User: What surface does the binder cover on this target, a Myxobolidae protein annotated as a beta-lactamase-like protein 2 homolog?

Target: MFPEIPAVCKLGKSVIRILGCNPGIATLQGTNTYILGTGKERLLVDTGDGKSDAYIRHLRSTVNSENFTISKILITHWHFDHTGGINRVLNLFNNKISIHKFPEPLIDKQYEFNFLPLKHNEIFNIEGCGDIRILHTAGHSNDEIAIEIMDEKIIICGDTILGHGTTVTFRMVIFCRSL

Starting 65-residue minibinder: SDKEIRKQIKERVKKALRLLNLIDESDDDLDMDINLISEYKNKQEYQVTVIYNGQLIEALVDVIQ

Modelled complex:
């Protein structure tokens, strides 16, 4: 018997993973979201599909227990199970939140949000996380990114990696260290 | 099957490491340790460990069926 996958867990020192808890067979705990940083303003990677009250409760509880706000949302690609929760996340906070995405102009026009464009190798500095680097990793979709957390040598890979032609989805986070 | 899933994990991790320039594209002979560490309904989580050129590379891989 293996332990249950936790809805909220820490990955290293500066990353909190919150499972999206999306409805549906393939997505019950399928999508991952991540909070980057340890300061008062942190960055959220993806938002789930917007249909999970459980996800919003976990996000709110995490925010309250560590007393922070979200200043930026990074969207790893356009699919609904990553973008669908944007409005619900915005409604949790009183502060201005910028939303960032690698451009897919024809698809991006269909959204009500004003996405700020991400660029390959763009650097953000996040308190307590250090520099993060955006890697354009087109494959699953043309706009998909991976995120390198440079100081901790953690790489958050979106859905890009490798599920073409199957009903099986693979998602991974990569950790590197010198021996 | 479990054997097939582990084979797919191996191939997908290798492709990811190459895409991210963490290993040389010509290196096919990677020794991967693949362990199932948790599961819930149709989601399994594996820990994959690779030692490559003095680097410990670990991947936390979610498999969703």

Expert: It covers a largely hydrophobic patch. The binder's third strand pairs with target residues Thr169 to Arg177, its helix lies alongside, and its other strands meet the target's N-terminal region. All structures and outcomes here are computed, with binding judged from modelled interfaces rather than measured.

Each step alters the incumbent, the best binder so far, and substitutions carry forward only if they improve on it.

User: What about arginine in place of Leu60, whose backbone hydrogen-bonds to target Val173?

Expert: The ranking hardly moves. Arginine keeps that bond, which needs no particular side chain.

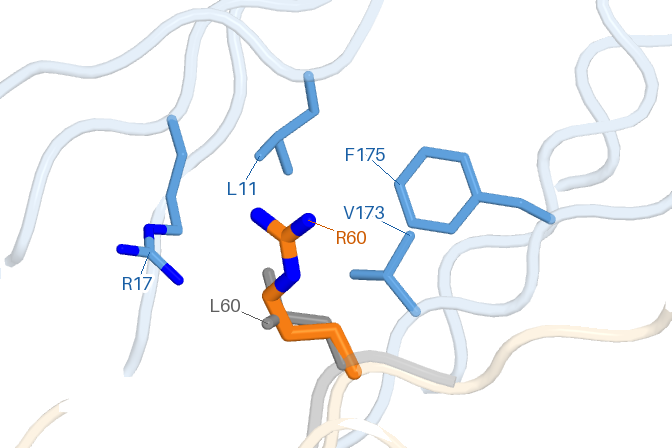
Arginine in place of Leu60 near target Val173 and Phe175, with the old side chain gray, the new orange and target residues blue. Dashes in these pictures mark polar contacts in a single prediction; the text follows the consensus of the predictions, so the two can differ.

User: And phenylalanine in place of Leu20, a helix residue resting against target Ile155?

Expert: That gives a predicted gain and becomes the incumbent. The ring keeps Ile155 and also reaches target Leu135, Thr137, Ala146, Cys157 and Ile174, apparently filling a hydrophobic hollow better than leucine.

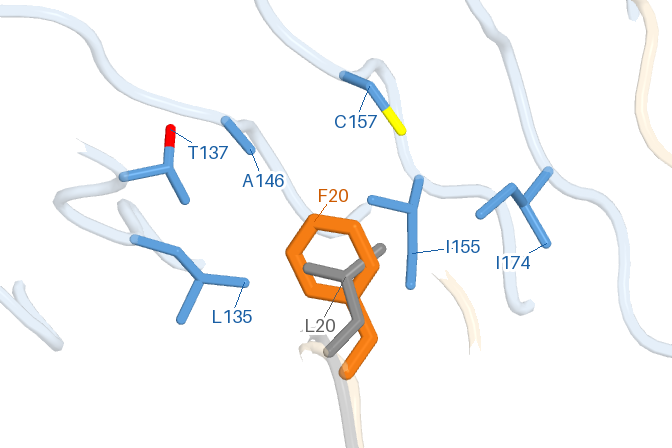
Phenylalanine in place of Leu20, with target Leu135, Ile155 and Ile174.

User: How does isoleucine fare in place of Val63, which touches target Phe170 from the third strand?

Expert: It ranks about level. Isoleucine meets the same ring, and its extra carbon finds no new partner.

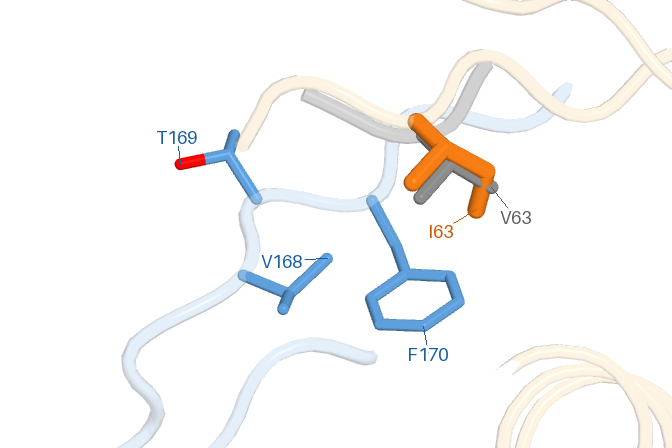
Isoleucine in place of Val63, beside target Phe170.

User: Take leucine in place of Gly54 with proline in place of Glu58. The loop glycine's backbone bonds to target Leu179. The glutamate pairs with the backbone of target Phe175, touches its side chain and forms a salt bridge with Arg177.

Expert: The predicted loss is large, and no reliable bound arrangement emerges. Proline lacks the amide hydrogen used in strand pairing and cannot form the salt bridge, while leucine may strain a loop suited to glycine. Either or both could be responsible.

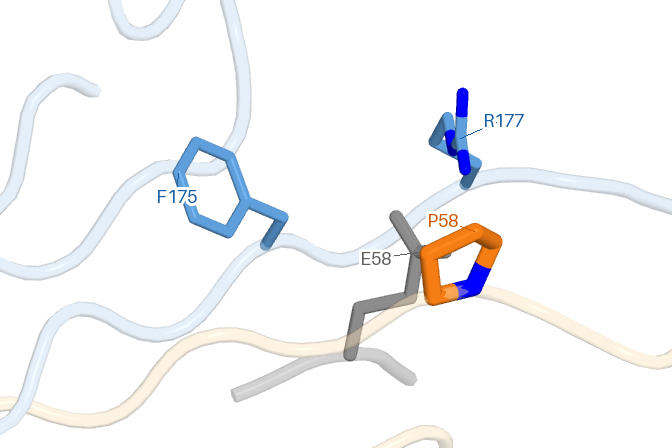
Proline in place of Glu58, overlaid on the incumbent's pose, with target Phe175 and Arg177.

User: Next comes glutamine in place of Lys43, with glutamate in place of Leu56. The lysine touches target Ile5 and Gly30 and hydrogen-bonds to Asn32; the leucine touches target Leu179 and bonds to Arg177's backbone.

Expert: Predicted affinity is essentially unchanged. Gln43 retains only Ile5, while Glu56 keeps both of leucine's contacts. The bond to Asn32 seems dispensable.

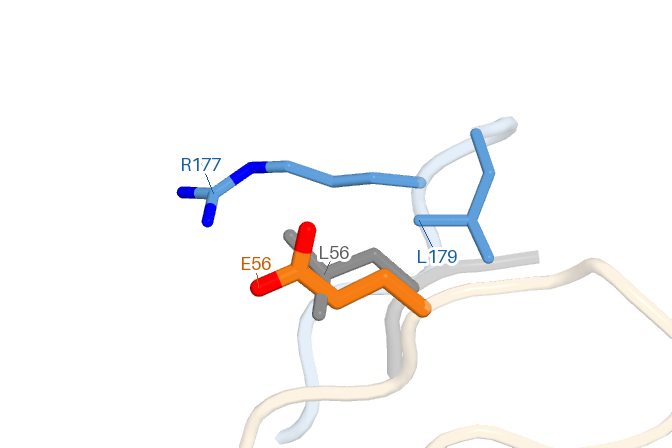
Glutamate in place of Leu56, with target Arg177 and Leu179.

User: What of isoleucine in place of Leu56, again starting from those contacts with target Arg177 and Leu179?

Expert: It makes little difference. Isoleucine preserves them and also leans on Arg177, with no evident benefit.

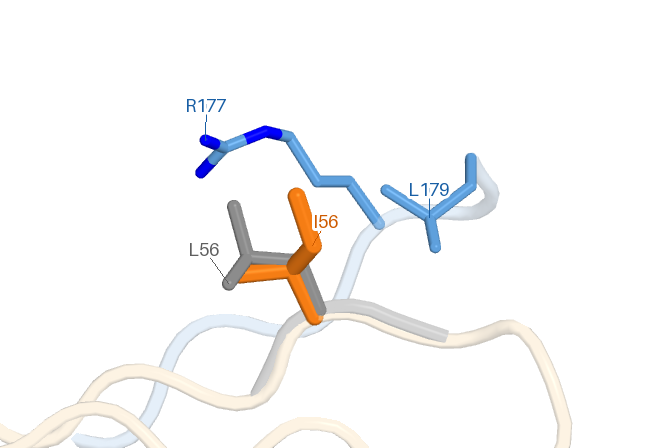
Isoleucine in place of Leu56, with target Arg177 and Leu179.

User: Consider glutamine in place of both Arg12 and Lys43. The helix arginine lies against target Leu162 and Phe170 and bonds to Leu162's backbone; the lysine contacts target Ile5, Gly30 and Asn32.

Expert: This pair ranks better, and both join the incumbent. Gln12 keeps its packing without the hydrogen bond, and Gln43 touches target Ile5 and Pro23. Removing positive charge near hydrophobic groups may help. The earlier tie involving Gln43 points toward position 12, but neither substitution is tested alone.

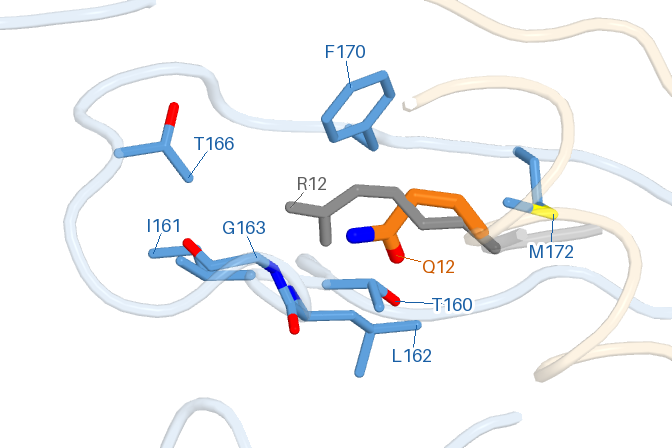
Glutamine in place of Arg12, with target Leu162 and Phe170.

User: Does methionine in place of Gln8, on the helix against target Phe170, matter?

Expert: Not appreciably, by the score. Methionine sits on the same ring, and its greater hydrophobicity brings no clear reward.

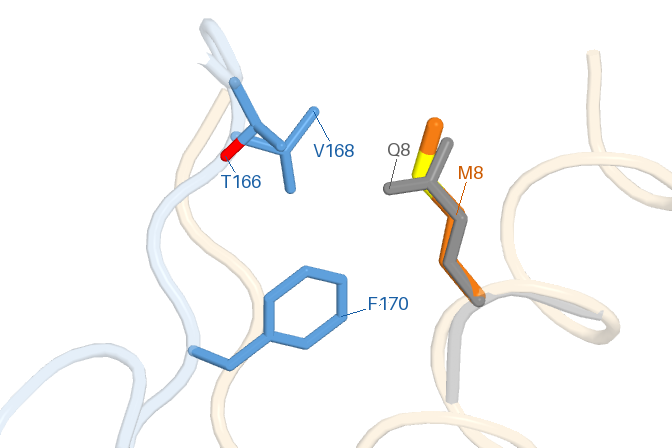
Methionine in place of Gln8, near target Phe170.

User: And proline in place of Lys41, a loop residue that only grazes target Gly24?

Expert: The two designs rank alike. Proline just brushes target Gln29, so this loop position probably contributes little.

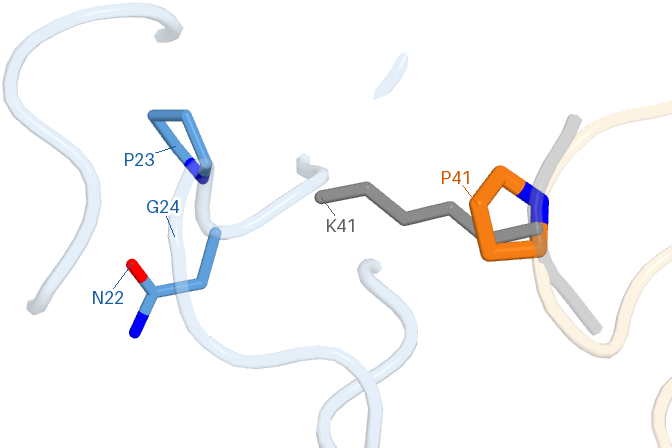
Proline in place of Lys41, with target Asn22, Pro23 and Gly24.

User: What happens with leucine in place of Ala16, where the helix meets target Met172?

Expert: It is predicted to bind more weakly. Leucine keeps Met172 and reaches target Cys157, but binder Lys15 and Gln65 lose touch with target Leu162 and Val168. The added bulk may prevent the helix from sitting as closely.

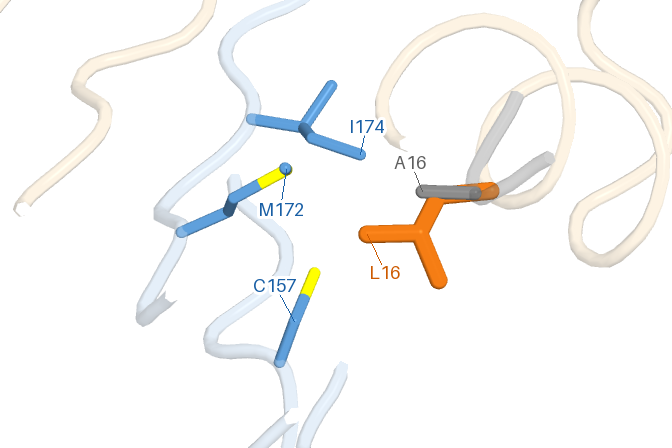
Leucine in place of Ala16, with target Cys157, Met172 and Ile174.

User: How about tyrosine in place of Leu36, on the first strand against target Phe2?

Expert: There is no clear gain or loss. Tyrosine also rests on Phe2, and the ranking holds even though binder Glu39 gains a backbone bond to target Ile5.

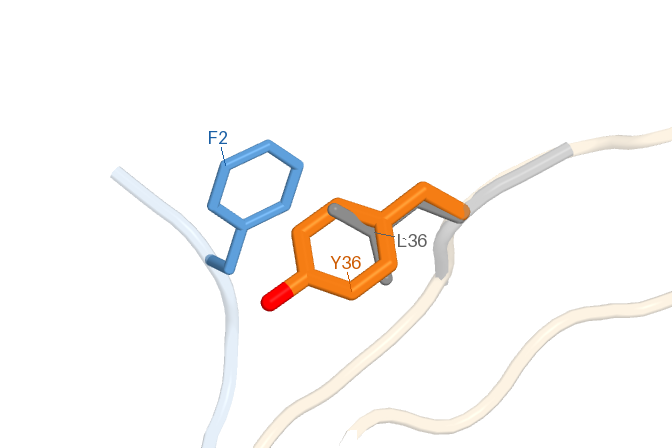
Tyrosine in place of Leu36, beside target Phe2.

User: And tryptophan in place of Gln44, a second-strand residue scarcely touching target Ile5?

Expert: Predicted binding stays much the same. The large ring makes equally faint contact, so its bulk seems to go unused.

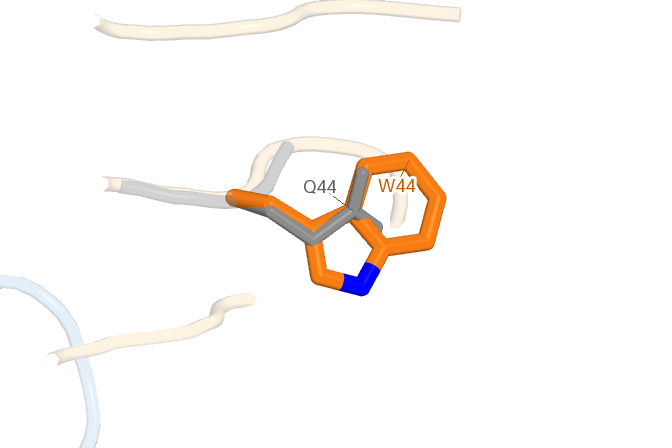
Tryptophan in place of Gln44, with no target residue close enough to draw.

User: Take tyrosine in place of Glu39 with alanine in place of Lys41. The glutamate touches target Phe2 and pairs with Pro3's backbone; the lysine skims target Gly24.

Expert: The result is roughly a tie. Tyr39 keeps both interactions, and Ala41 has no lasting target contact, again suggesting a tolerant edge.

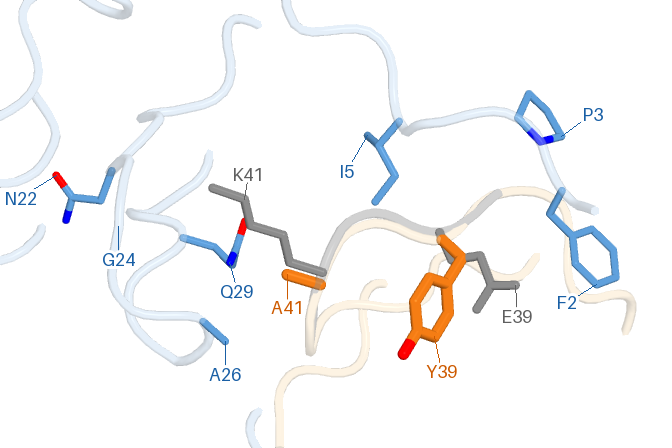
Tyrosine in place of Glu39 and alanine in place of Lys41, with target Phe2, Pro3 and Gly24.

User: What about arginine in place of Gln55, at the fringe of target Arg177 and Leu179?

Expert: The ranking is about unchanged. Arginine stays just as peripheral, which may be why its charge matters little.

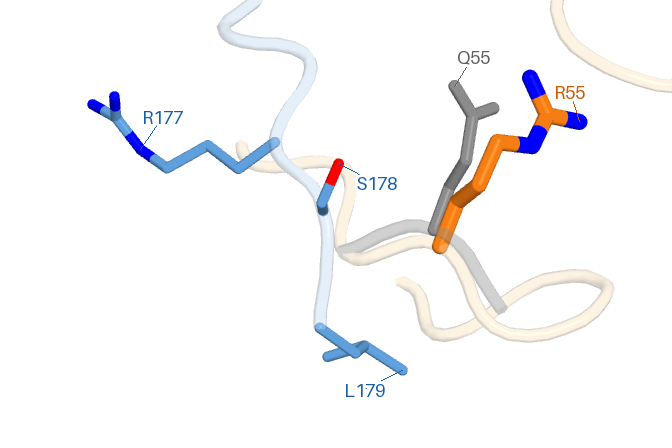
Arginine in place of Gln55, near target Arg177 and Leu179.

User: Suppose isoleucine goes in place of Leu36, against target Phe2, and phenylalanine in place of Ala59, which hardly reaches target Val173 and Ile174 from the third strand.

Expert: Together they come out about even. Ile36 keeps Phe2, and Phe59 settles against target Met172 and Ile174. However, binder Val13 and Ala16 lose Met172, though Gln12 gains it, and Leu17 loses Ile174. The ring may simply displace helix packing.

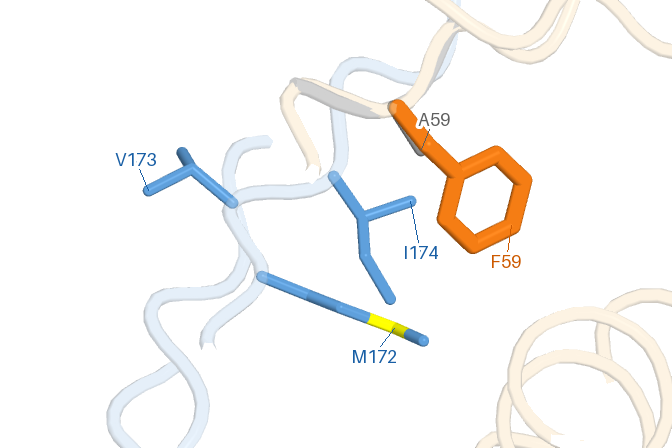
Phenylalanine in place of Ala59, with target Met172, Val173 and Ile174.

User: How does lysine do in place of Val61, a third-strand residue against target Met172?

Expert: Predicted affinity decreases sharply. Lysine still touches Met172, but binder Gln8 and Ile9 lose target Phe170, and Lys15 loses target Leu162. A long, charged side chain in this hydrophobic seam probably disturbs the helix.

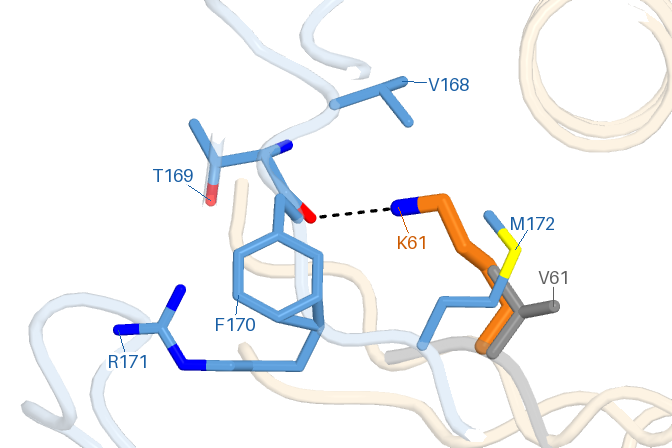
Lysine in place of Val61, with target Phe170 and Met172.

User: And methionine in place of Gln8, against target Phe170, with valine in place of Leu56, which touches target Arg177 and Leu179?

Expert: That ranks alongside the incumbent. Met8 stays on Phe170, while Val56 keeps Leu179 and the backbone bond to Arg177 but no longer leans on that arginine. Position 56 appears to rely mainly on its backbone.

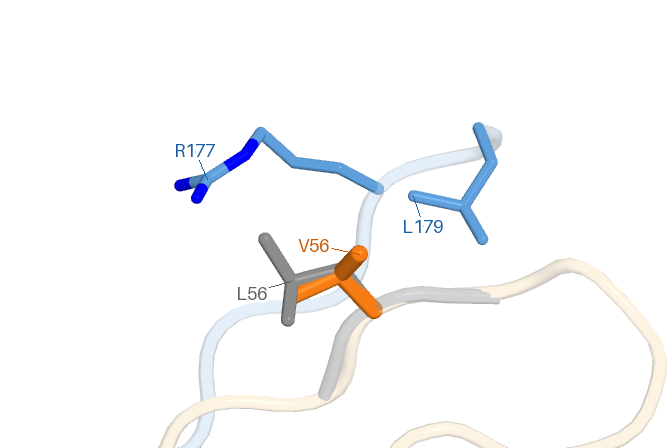
Valine in place of Leu56, with target Arg177 and Leu179.

User: What about valine in place of Ala59, with its slight reach toward target Val173 and Ile174?

Expert: It is superior by the score and becomes the incumbent. Valine nestles against target Met172 and Ile174, and binder Leu22 gains Ile174 too. Valine suits strands and probably fills the gap without the displacement seen with phenylalanine.

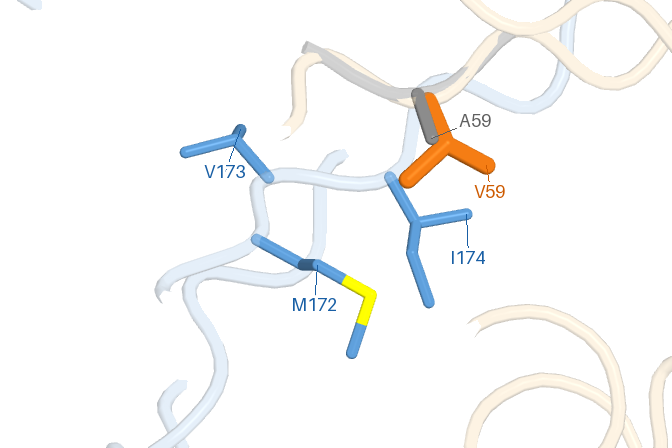
Valine in place of Ala59, with target Met172, Val173 and Ile174.

User: Which design is best overall?

Expert: The one carrying Gln12, Phe20, Gln43 and Val59. It ranks far better than the start, and its interface is predicted with confidence.

Final binder: SDKEIRKQIKEQVKKALRLFNLIDESDDDLDMDINLISEYKNQQEYQVTVIYNGQLIEVLVDVIQ

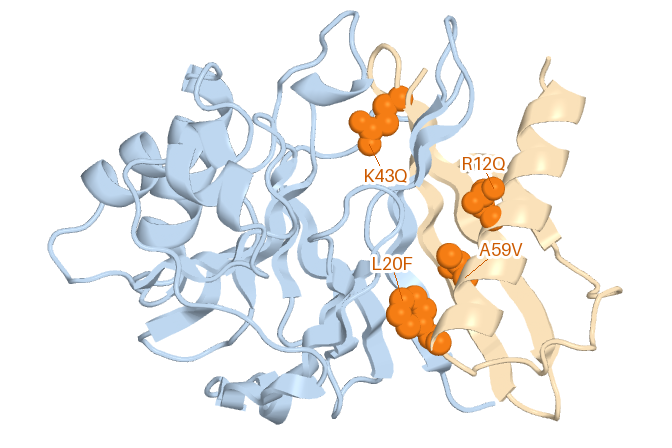
The final complex, with the target pale blue, the binder pale orange and side chains that differ from the start as orange spheres.

User: So what does this target want from a binder?

Expert: The predictions favor an unbroken strand, with binder positions 56, 58, 60, 62 and 64 bonding to the target backbone from Arg177 to Thr169. The best design also keeps salt bridges from binder Glu58 to target Arg177, and from binder Glu45 and Asp62 to target Arg17, though their separate worth is untested.

Beside that strand, they favor hydrophobic side chains sized to fit: an aromatic ring at binder position 20 for the hollow around target Ile155, valines at 59 and 61 against target Met172, and a small alanine at 16. Neutral glutamines at 12 and 43 are favored as a pair, while edge positions such as 36, 41, 44 and 55 tolerate the changes tried.

They argue against bulk at 16, a lysine at 61, and the combination of leucine at 54 with proline in the pairing strand at 58.